The starting design was a helical minibinder of 92 residues, set against peptidase P60 from Rhizobium. All structures and binding effects described here were computed, and however reasonable they seem, none was measured.

Target sequence: MSAAGERIVAVAETWIGTPYRHQGATRGIGCDCIGLIRGIWRELYGEEPEPVAPYAPDWAERGGEDRLLVAGIRLFGPALGVGQMQPGDLLLFRWRPDTMVKHAGILAGPSHFIHAYEQMAVTRSVLVPSWRRKIAAVHRFPTARDEGQSPASK

Starting design: QSMFEFIEEIIEFLLNNPEAFERAFRELAREYGGEDIDDEDEEDVVLIMVRRYGGGEEFDYDKDFFHLMMALEKYEDFEEAFERLKEKLKKR

Backbone model:
């Protein structure tokens, strides 16, 4: 596991127990699946990657485009192969092959990931084969070196 | 009471009743028109049961599919039982 991956997992673990809140992105107070990723990004880089407009609970189905998949590529770069995933990577999930990406989490170990679950909180789950089959994309968090001099300059 | 609890009850029922599990699997295979049995997923067997015995309660694919995935993570032996059933039926 890389040192960067270890740091990302360590940050994600501090979010475990954060209550689920639509559009929330505040550790210990509330977050949704996107808010968890935004919160981790803010802790890693000092600011959020982009402004987030209000969105409805059914946001993934509105507009007819795969919004999370597109945002993943825009913010993190091209997706990695599933065989390249390592702890600290962003996992994006879709429930059926012909649907939009609906969920996100952080790979936390060889067989576990951290994500926000609506009925509970940010939790650690086992990446059992059925969950693994729902992975639509894998992304690696950029470093300042990977993004040139500074992510904030963009 | 909740959809998650209902899904758990279905999973436990199927695990404890192999004949019912086989009937649900055959219903799944019939509904998909006899496609390759290796392409069937265990969550679809649970979905058939939810639709059949849900008492008119609607399954919400955005919310309740997530609950189904969380339940399947909890009951790892369900996937093993499903795979054994697939192998049994494939060899017949």
């Amino acid at each position: 596991m890389s040192a960067a991956g270890e740091r990302i997992v360590a940050v994600a673990e501090t979010w475990i127990g954060t209550p689920y809140r639509h559009q929330g992105a505040t550790r210990g107070i509330g977050c949704d699946c996107i808010g968890l990723i935004r919160g981790i990004w803010r802790e890693l880089y000092g600011e959020e990657p982009e402004p987030v407009a209000p969105y409805a609970p059914d946001w993934a189905e509105r507009g007819g485009e795969d919004r999370l998949l597109v945002a993943g590529i825009r913010l993190f770069g091209p997706a990695l192969g599933v065989g390249q995933m390592q702890p600290g990577d962003l996992l994006l999930f879709r429930w059926r092959p012909d649907t939009m990406v609906k969920h996100a989490g952080i790979l936390a170990g060889p067989s576990h990931f951290i994500h926000a679950y609506e009925q509970m909180a940010v939790t650690r789950s086992v990446l059992v084969p059925s969950w693994r089959r729902k992975i639509a994309a894998v992304h690696r968090f950029p470093t300042a070196r990977d993004e040139g001099q500074s992510p904030a300059s963009k | 009471q909740s959809m998650f609890e209902f899904i758990e009850e279905i999973i436990e029922f199927l695990l404890n009743n192999p004949e019912a599990f086989e009937r649900a699997f055959r219903e799944l295979a019939r509904e998909y028109g006899g496609e390759d049995i290796d392409d069937e997923d265990e969550e679809d067997v649970v979905l058939i049961m939810v639709r059949r015995y849900g008492g008119g309660e609607e399954f919400d694919y955005d919310k309740d599919f997530f609950h189904l995935m969380m339940a399947l993570e909890k009951y790892e032996d369900f996937e093993e039982a499903f795979e054994r059933l697939k192998e049994k039926l494939k060899k017949r």

The binder's fourth helix laid F65, F66, M69 and M70 on a largely aromatic target surface that included W95, H115, Y117 and W131. Alongside, binder D41, E42 and E43 formed salt bridges with target R133, and binder D62 paired with target K102.

The first mutant combined D44Y, at a third-helix position with no lasting target contact, and M70W, where methionine had rested on target H115 and Y117. It was a far poorer predicted binder and could not be placed reliably. Tryptophan may have been too bulky, but the two mutations were not separated.

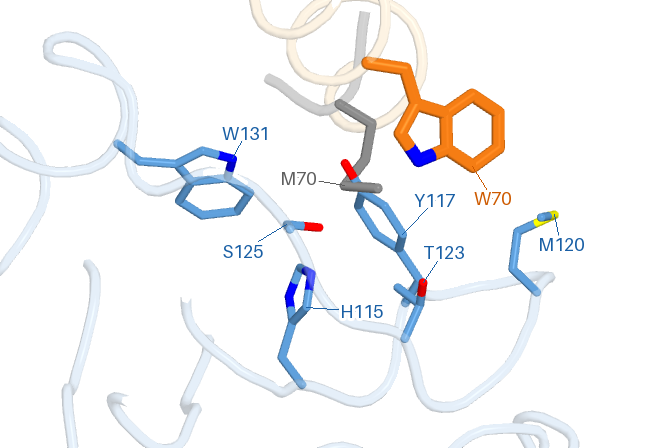
M70W is shown near target H115, Y117 and W131, with the old side chain gray, the new one orange and target residues blue. Only one of the repeated predictions is pictured each time, with dashes for its possible hydrogen bonds; a bond that most other predictions lack is treated as absent in the text.

D62R reversed the charge that faced target K102 and E61, while M70T shortened the side chain against target H115 and Y117. Predicted affinity decreased sharply, and no dependable binding arrangement emerged. Repulsion from K102 and lost packing were both plausible causes.

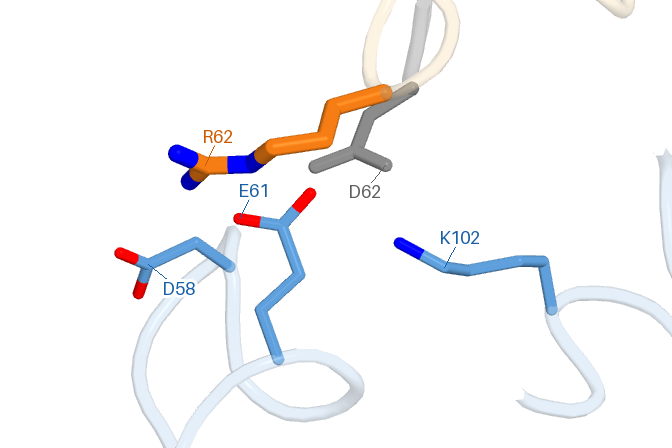
D62R is overlaid on the earlier pose beside target D58, E61 and K102.

D62N neutralized the partner of target K102, and H67V replaced a fourth-helix histidine hydrogen-bonded to target Y117 and Q119. By the model, this mutant was much less likely to bind. Its position was uncertain, but losing either set of polar interactions could have mattered.

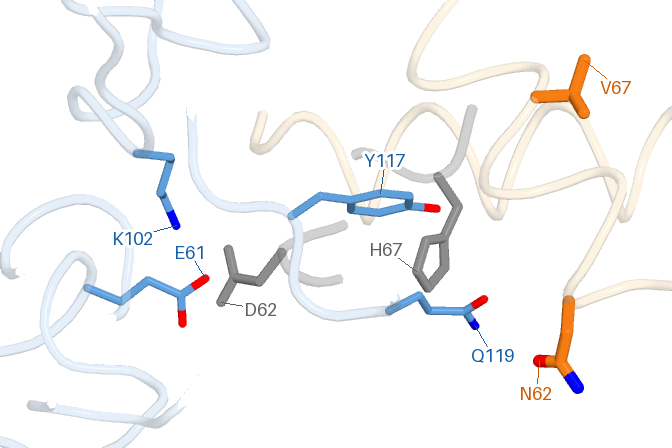
D62N and H67V are overlaid on the earlier pose near target K102, Y117 and Q119.

F66Y added a hydroxyl to the ring nestled among target W95, H103, H115, Y117 and W131. It came with E76M, at a fifth-helix position without steady contact. The pair was predicted to impair binding severely and gave no trustworthy pose. The pocket perhaps lacked room for an extended ring.

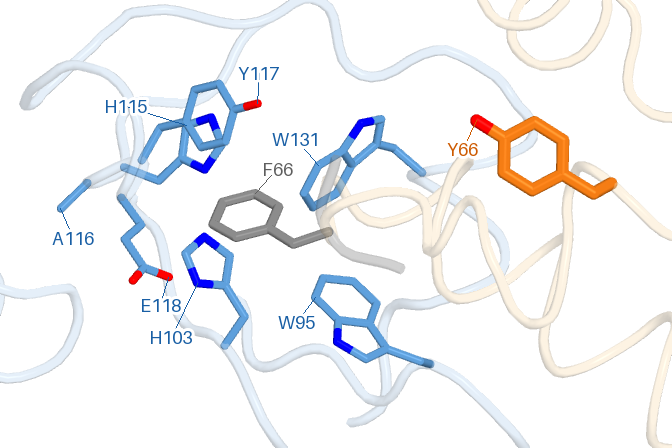
F66Y is overlaid on the earlier pose among target W95, H103, Y117 and W131.

Three mutations came together next: R26K, away from the interface; Y61E, where tyrosine had leaned on and hydrogen-bonded to target R96; and H67D, facing target Y117 and Q119. Predicted affinity increased, and this became the working design. Binder E61 formed a salt bridge with R96, binder F65 gained contact with that arginine, and D67 kept a hydrogen bond to Y117. The new charge pair probably helped, although its contribution was not isolated.

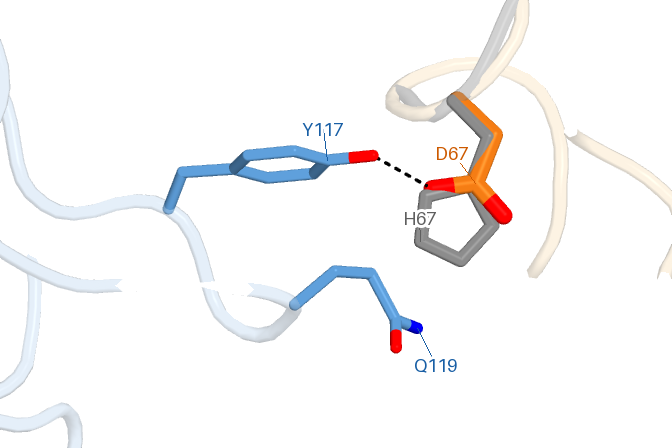
H67D is shown with target Y117 and Q119.

D67E lengthened the acid bonded to target Y117, while E73D shortened one lying against target S125, V126 and V128. Together they were predicted to weaken binding. Both hydrogen bonds, to Y117 and the V126 backbone, survived; E67 added packing on Y117, and D73 no longer reached V128. These small shifts did not clearly explain the loss.

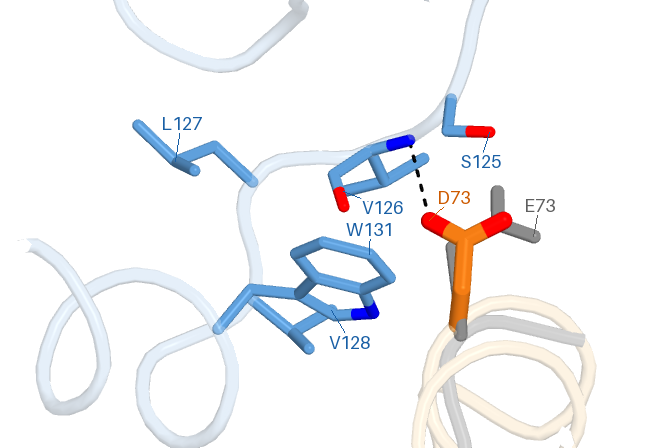
E73D is shown beside target S125, V126 and V128.

D67F alone exchanged the hydrogen-bonding partner of target Y117 for an aromatic ring. The result was a poorer predicted binder. F67 lay against target Q119 instead, and binder M69 lost its contact with target W95 and its backbone hydrogen bond to target W131, suggesting that the helix sat less well.

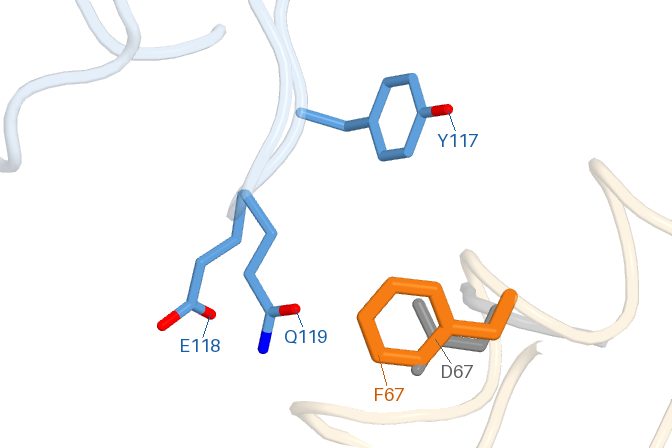
D67F is shown with target Y117, E118 and Q119.

D62L put a hydrocarbon side chain in place of the aspartate paired with target K102. This single mutation greatly decreased predicted affinity and left no reliable pose. Together with the arginine and asparagine mutants, it suggested that the negative charge here was important.

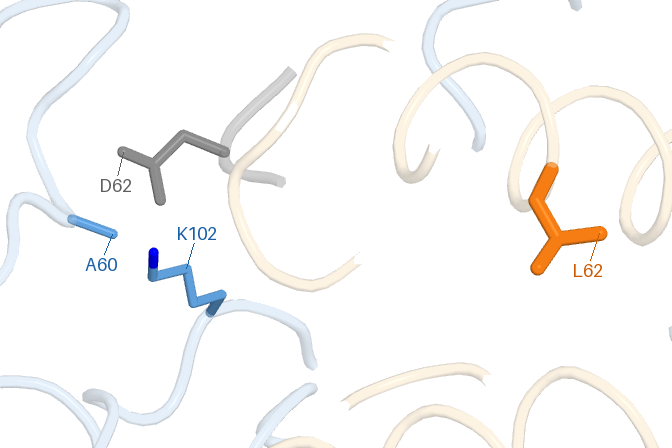
D62L is overlaid on the earlier pose near target A60 and K102.

Another mutant joined F4L, at a first-helix residue that grazed target Y117, with E61D, at the salt bridge to target R96, and F66W, in the aromatic pocket. Binding was predicted to weaken greatly. L4 remained marginal, binder D61 lost the bridge, and W66 reached target F93 and K102 while leaving W95 and H115. A too-short acid, an oversized ring or both may have been responsible.

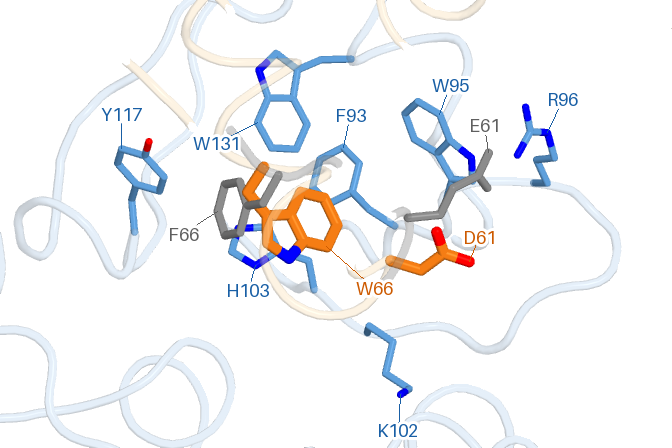
F66W and E61D are shown among target F93, W95, R96, K102 and H103.

F66Q replaced the ring among target W95, H103, H115, Y117 and W131 with a flexible amide. The mutation was predicted to improve binding and joined the working design. Q66 still touched W95 and Y117, and it hydrogen-bonded to H103 and the backbone of target E118. The pocket apparently offered polar partners that phenylalanine could not satisfy.

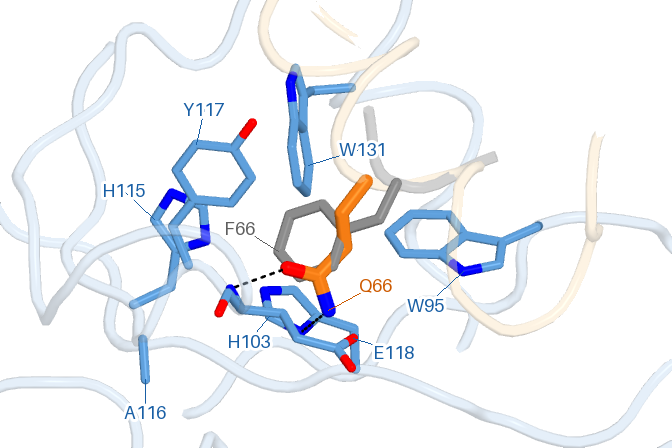
F66Q is shown with target W95, H103, Y117 and E118.

D41N neutralized a loop residue paired with target R133, and E73S trimmed the glutamate that lay along target S125, V126 and V128 and bonded to the V126 backbone. This mutant was a better predicted binder, and both mutations were carried forward. N41 hydrogen-bonded to R133, while S73 only brushed the target. Binder E42, M70 and E76 picked up contacts with target S130, H115 and V126, respectively, though E76 left V128. The smaller serine may have let its neighbors settle closer, but neither mutation was tested alone.

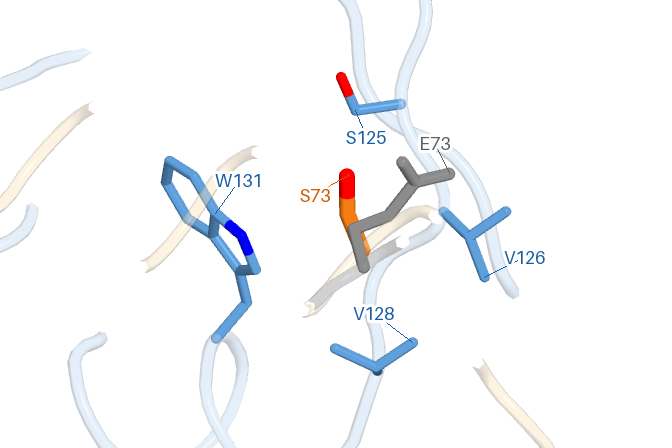
E73S is shown near target S125, V126, V128 and W131.

D62N, D67F and M70L together altered the salt bridge to target K102, the hydrogen bond to target Y117 and the packing against target H115 and Y117. Predicted affinity decreased steeply. The bridge and the bond disappeared, L70 traded H115 for target M120, and binder Q66 lost its hold on the target E118 backbone. The lost polar contacts were a likely cause, consistent with earlier mutants at 62 and 67.

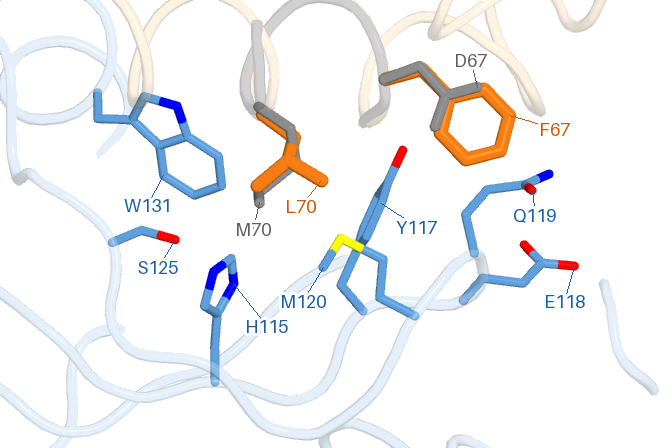
M70L and D67F are shown with target H115, Y117, Q119 and M120.

E79D shortened a fifth-helix glutamate that touched target V128 and P129 and hydrogen-bonded to S130. Predicted affinity was about the same, so the working design kept E79. The aspartate retained P129 and formed a salt bridge with target R133, perhaps offsetting the contacts it gave up.

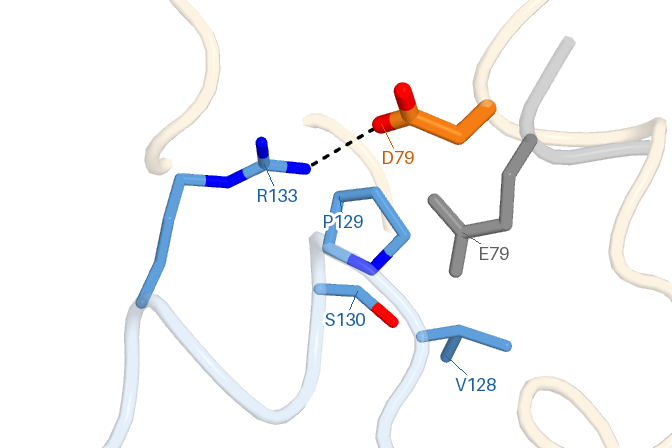
E79D is shown with target V128, P129, S130 and R133.

E43F removed a third-helix acid that bridged target R133 and K134. By the model, the mutant was less likely to bind. F43 rested on target S130 and K134, and binder N41 lost its hydrogen bond to R133. The new packing, even with a bridge from binder D39 to R133, seemed insufficient to replace the original charge pairs.

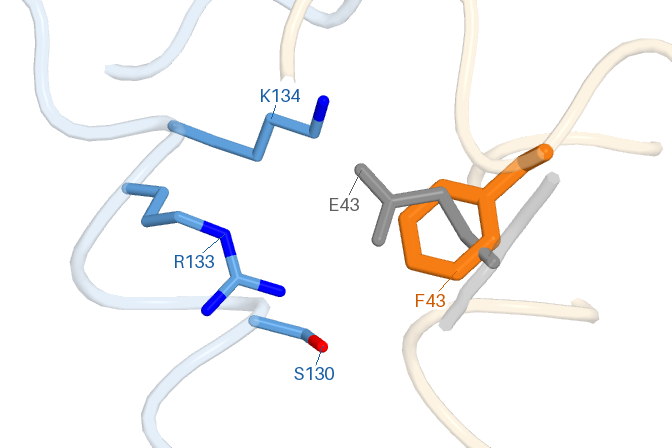
E43F is shown beside target S130, R133 and K134.

G33P put proline at a loop position with no regular target contact. Predicted binding was essentially unchanged, and the mutation was not kept. P33 also stayed clear of the interface, which probably explained the tolerance.

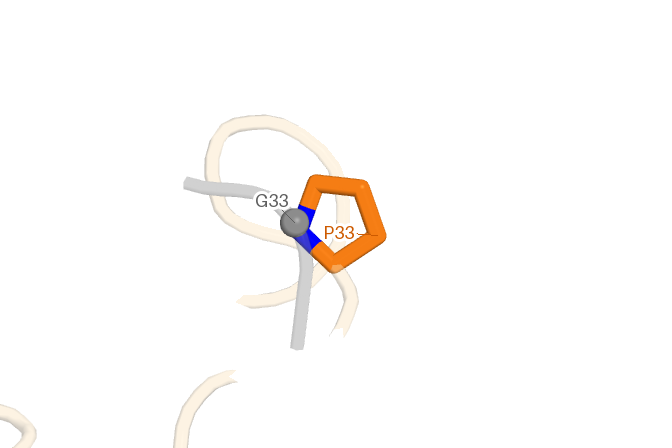
G33P is shown with no target residue near enough to draw.

F65M replaced the ring lying on target W95, R96 and K134, and was paired with E79D, beside target V128, P129 and S130. The mutant was neither a better nor a poorer predicted binder, and the working design stood. M65 kept only W95, while binder D79 and D39 engaged target R133 as N41 and E43 lost their bonds to it. Gains and losses may have cancelled.

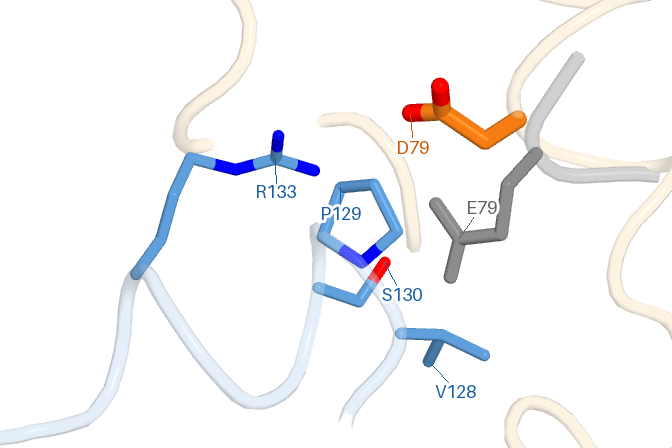
E79D is shown near target V128, P129, S130 and R133.

The best design overall carried R26K, D41N, Y61E, F66Q, H67D and E73S. It was a far better predicted binder than the starting design, with a confidently modelled interface.

Final design: QSMFEFIEEIIEFLLNNPEAFERAFKELAREYGGEDIDDENEEDVVLIMVRRYGGGEEFDEDKDFQDLMMALSKYEDFEEAFERLKEKLKKR

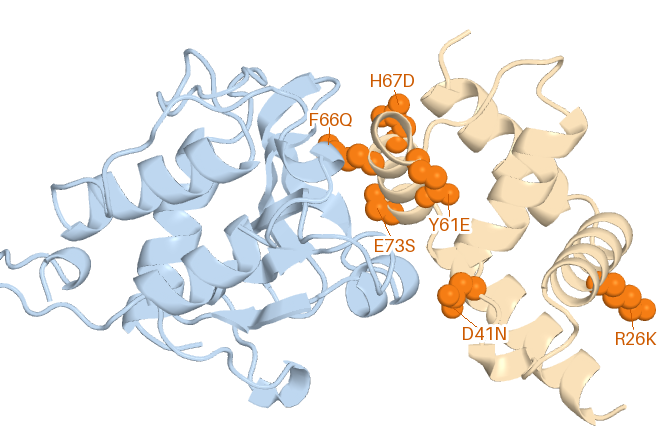
The final complex is shown with the target pale blue, the binder pale orange and the mutated side chains as orange spheres.

For this target, the predictions favored a helix with hydrophobic side chains at binder positions 65, 69 and 70, covering target W95, H115, Y117 and W131. Methionine was the safest choice at 70, although its replacements always came with other mutations. Within that surface, the model preferred glutamine at 66, reaching the target E118 backbone, and aspartate at 67, bonding to Y117. Around it, acids matched the target's positive charges: binder E61 and D44 with R96, D62 with K102, E42 with R133, and E43 with R133 and K134. A small serine at 73 was favored in combination with asparagine at 41. The predictions argued against removing the charge at 62 or 43, placing phenylalanine at 67 and, less certainly, enlarging the ring at 66.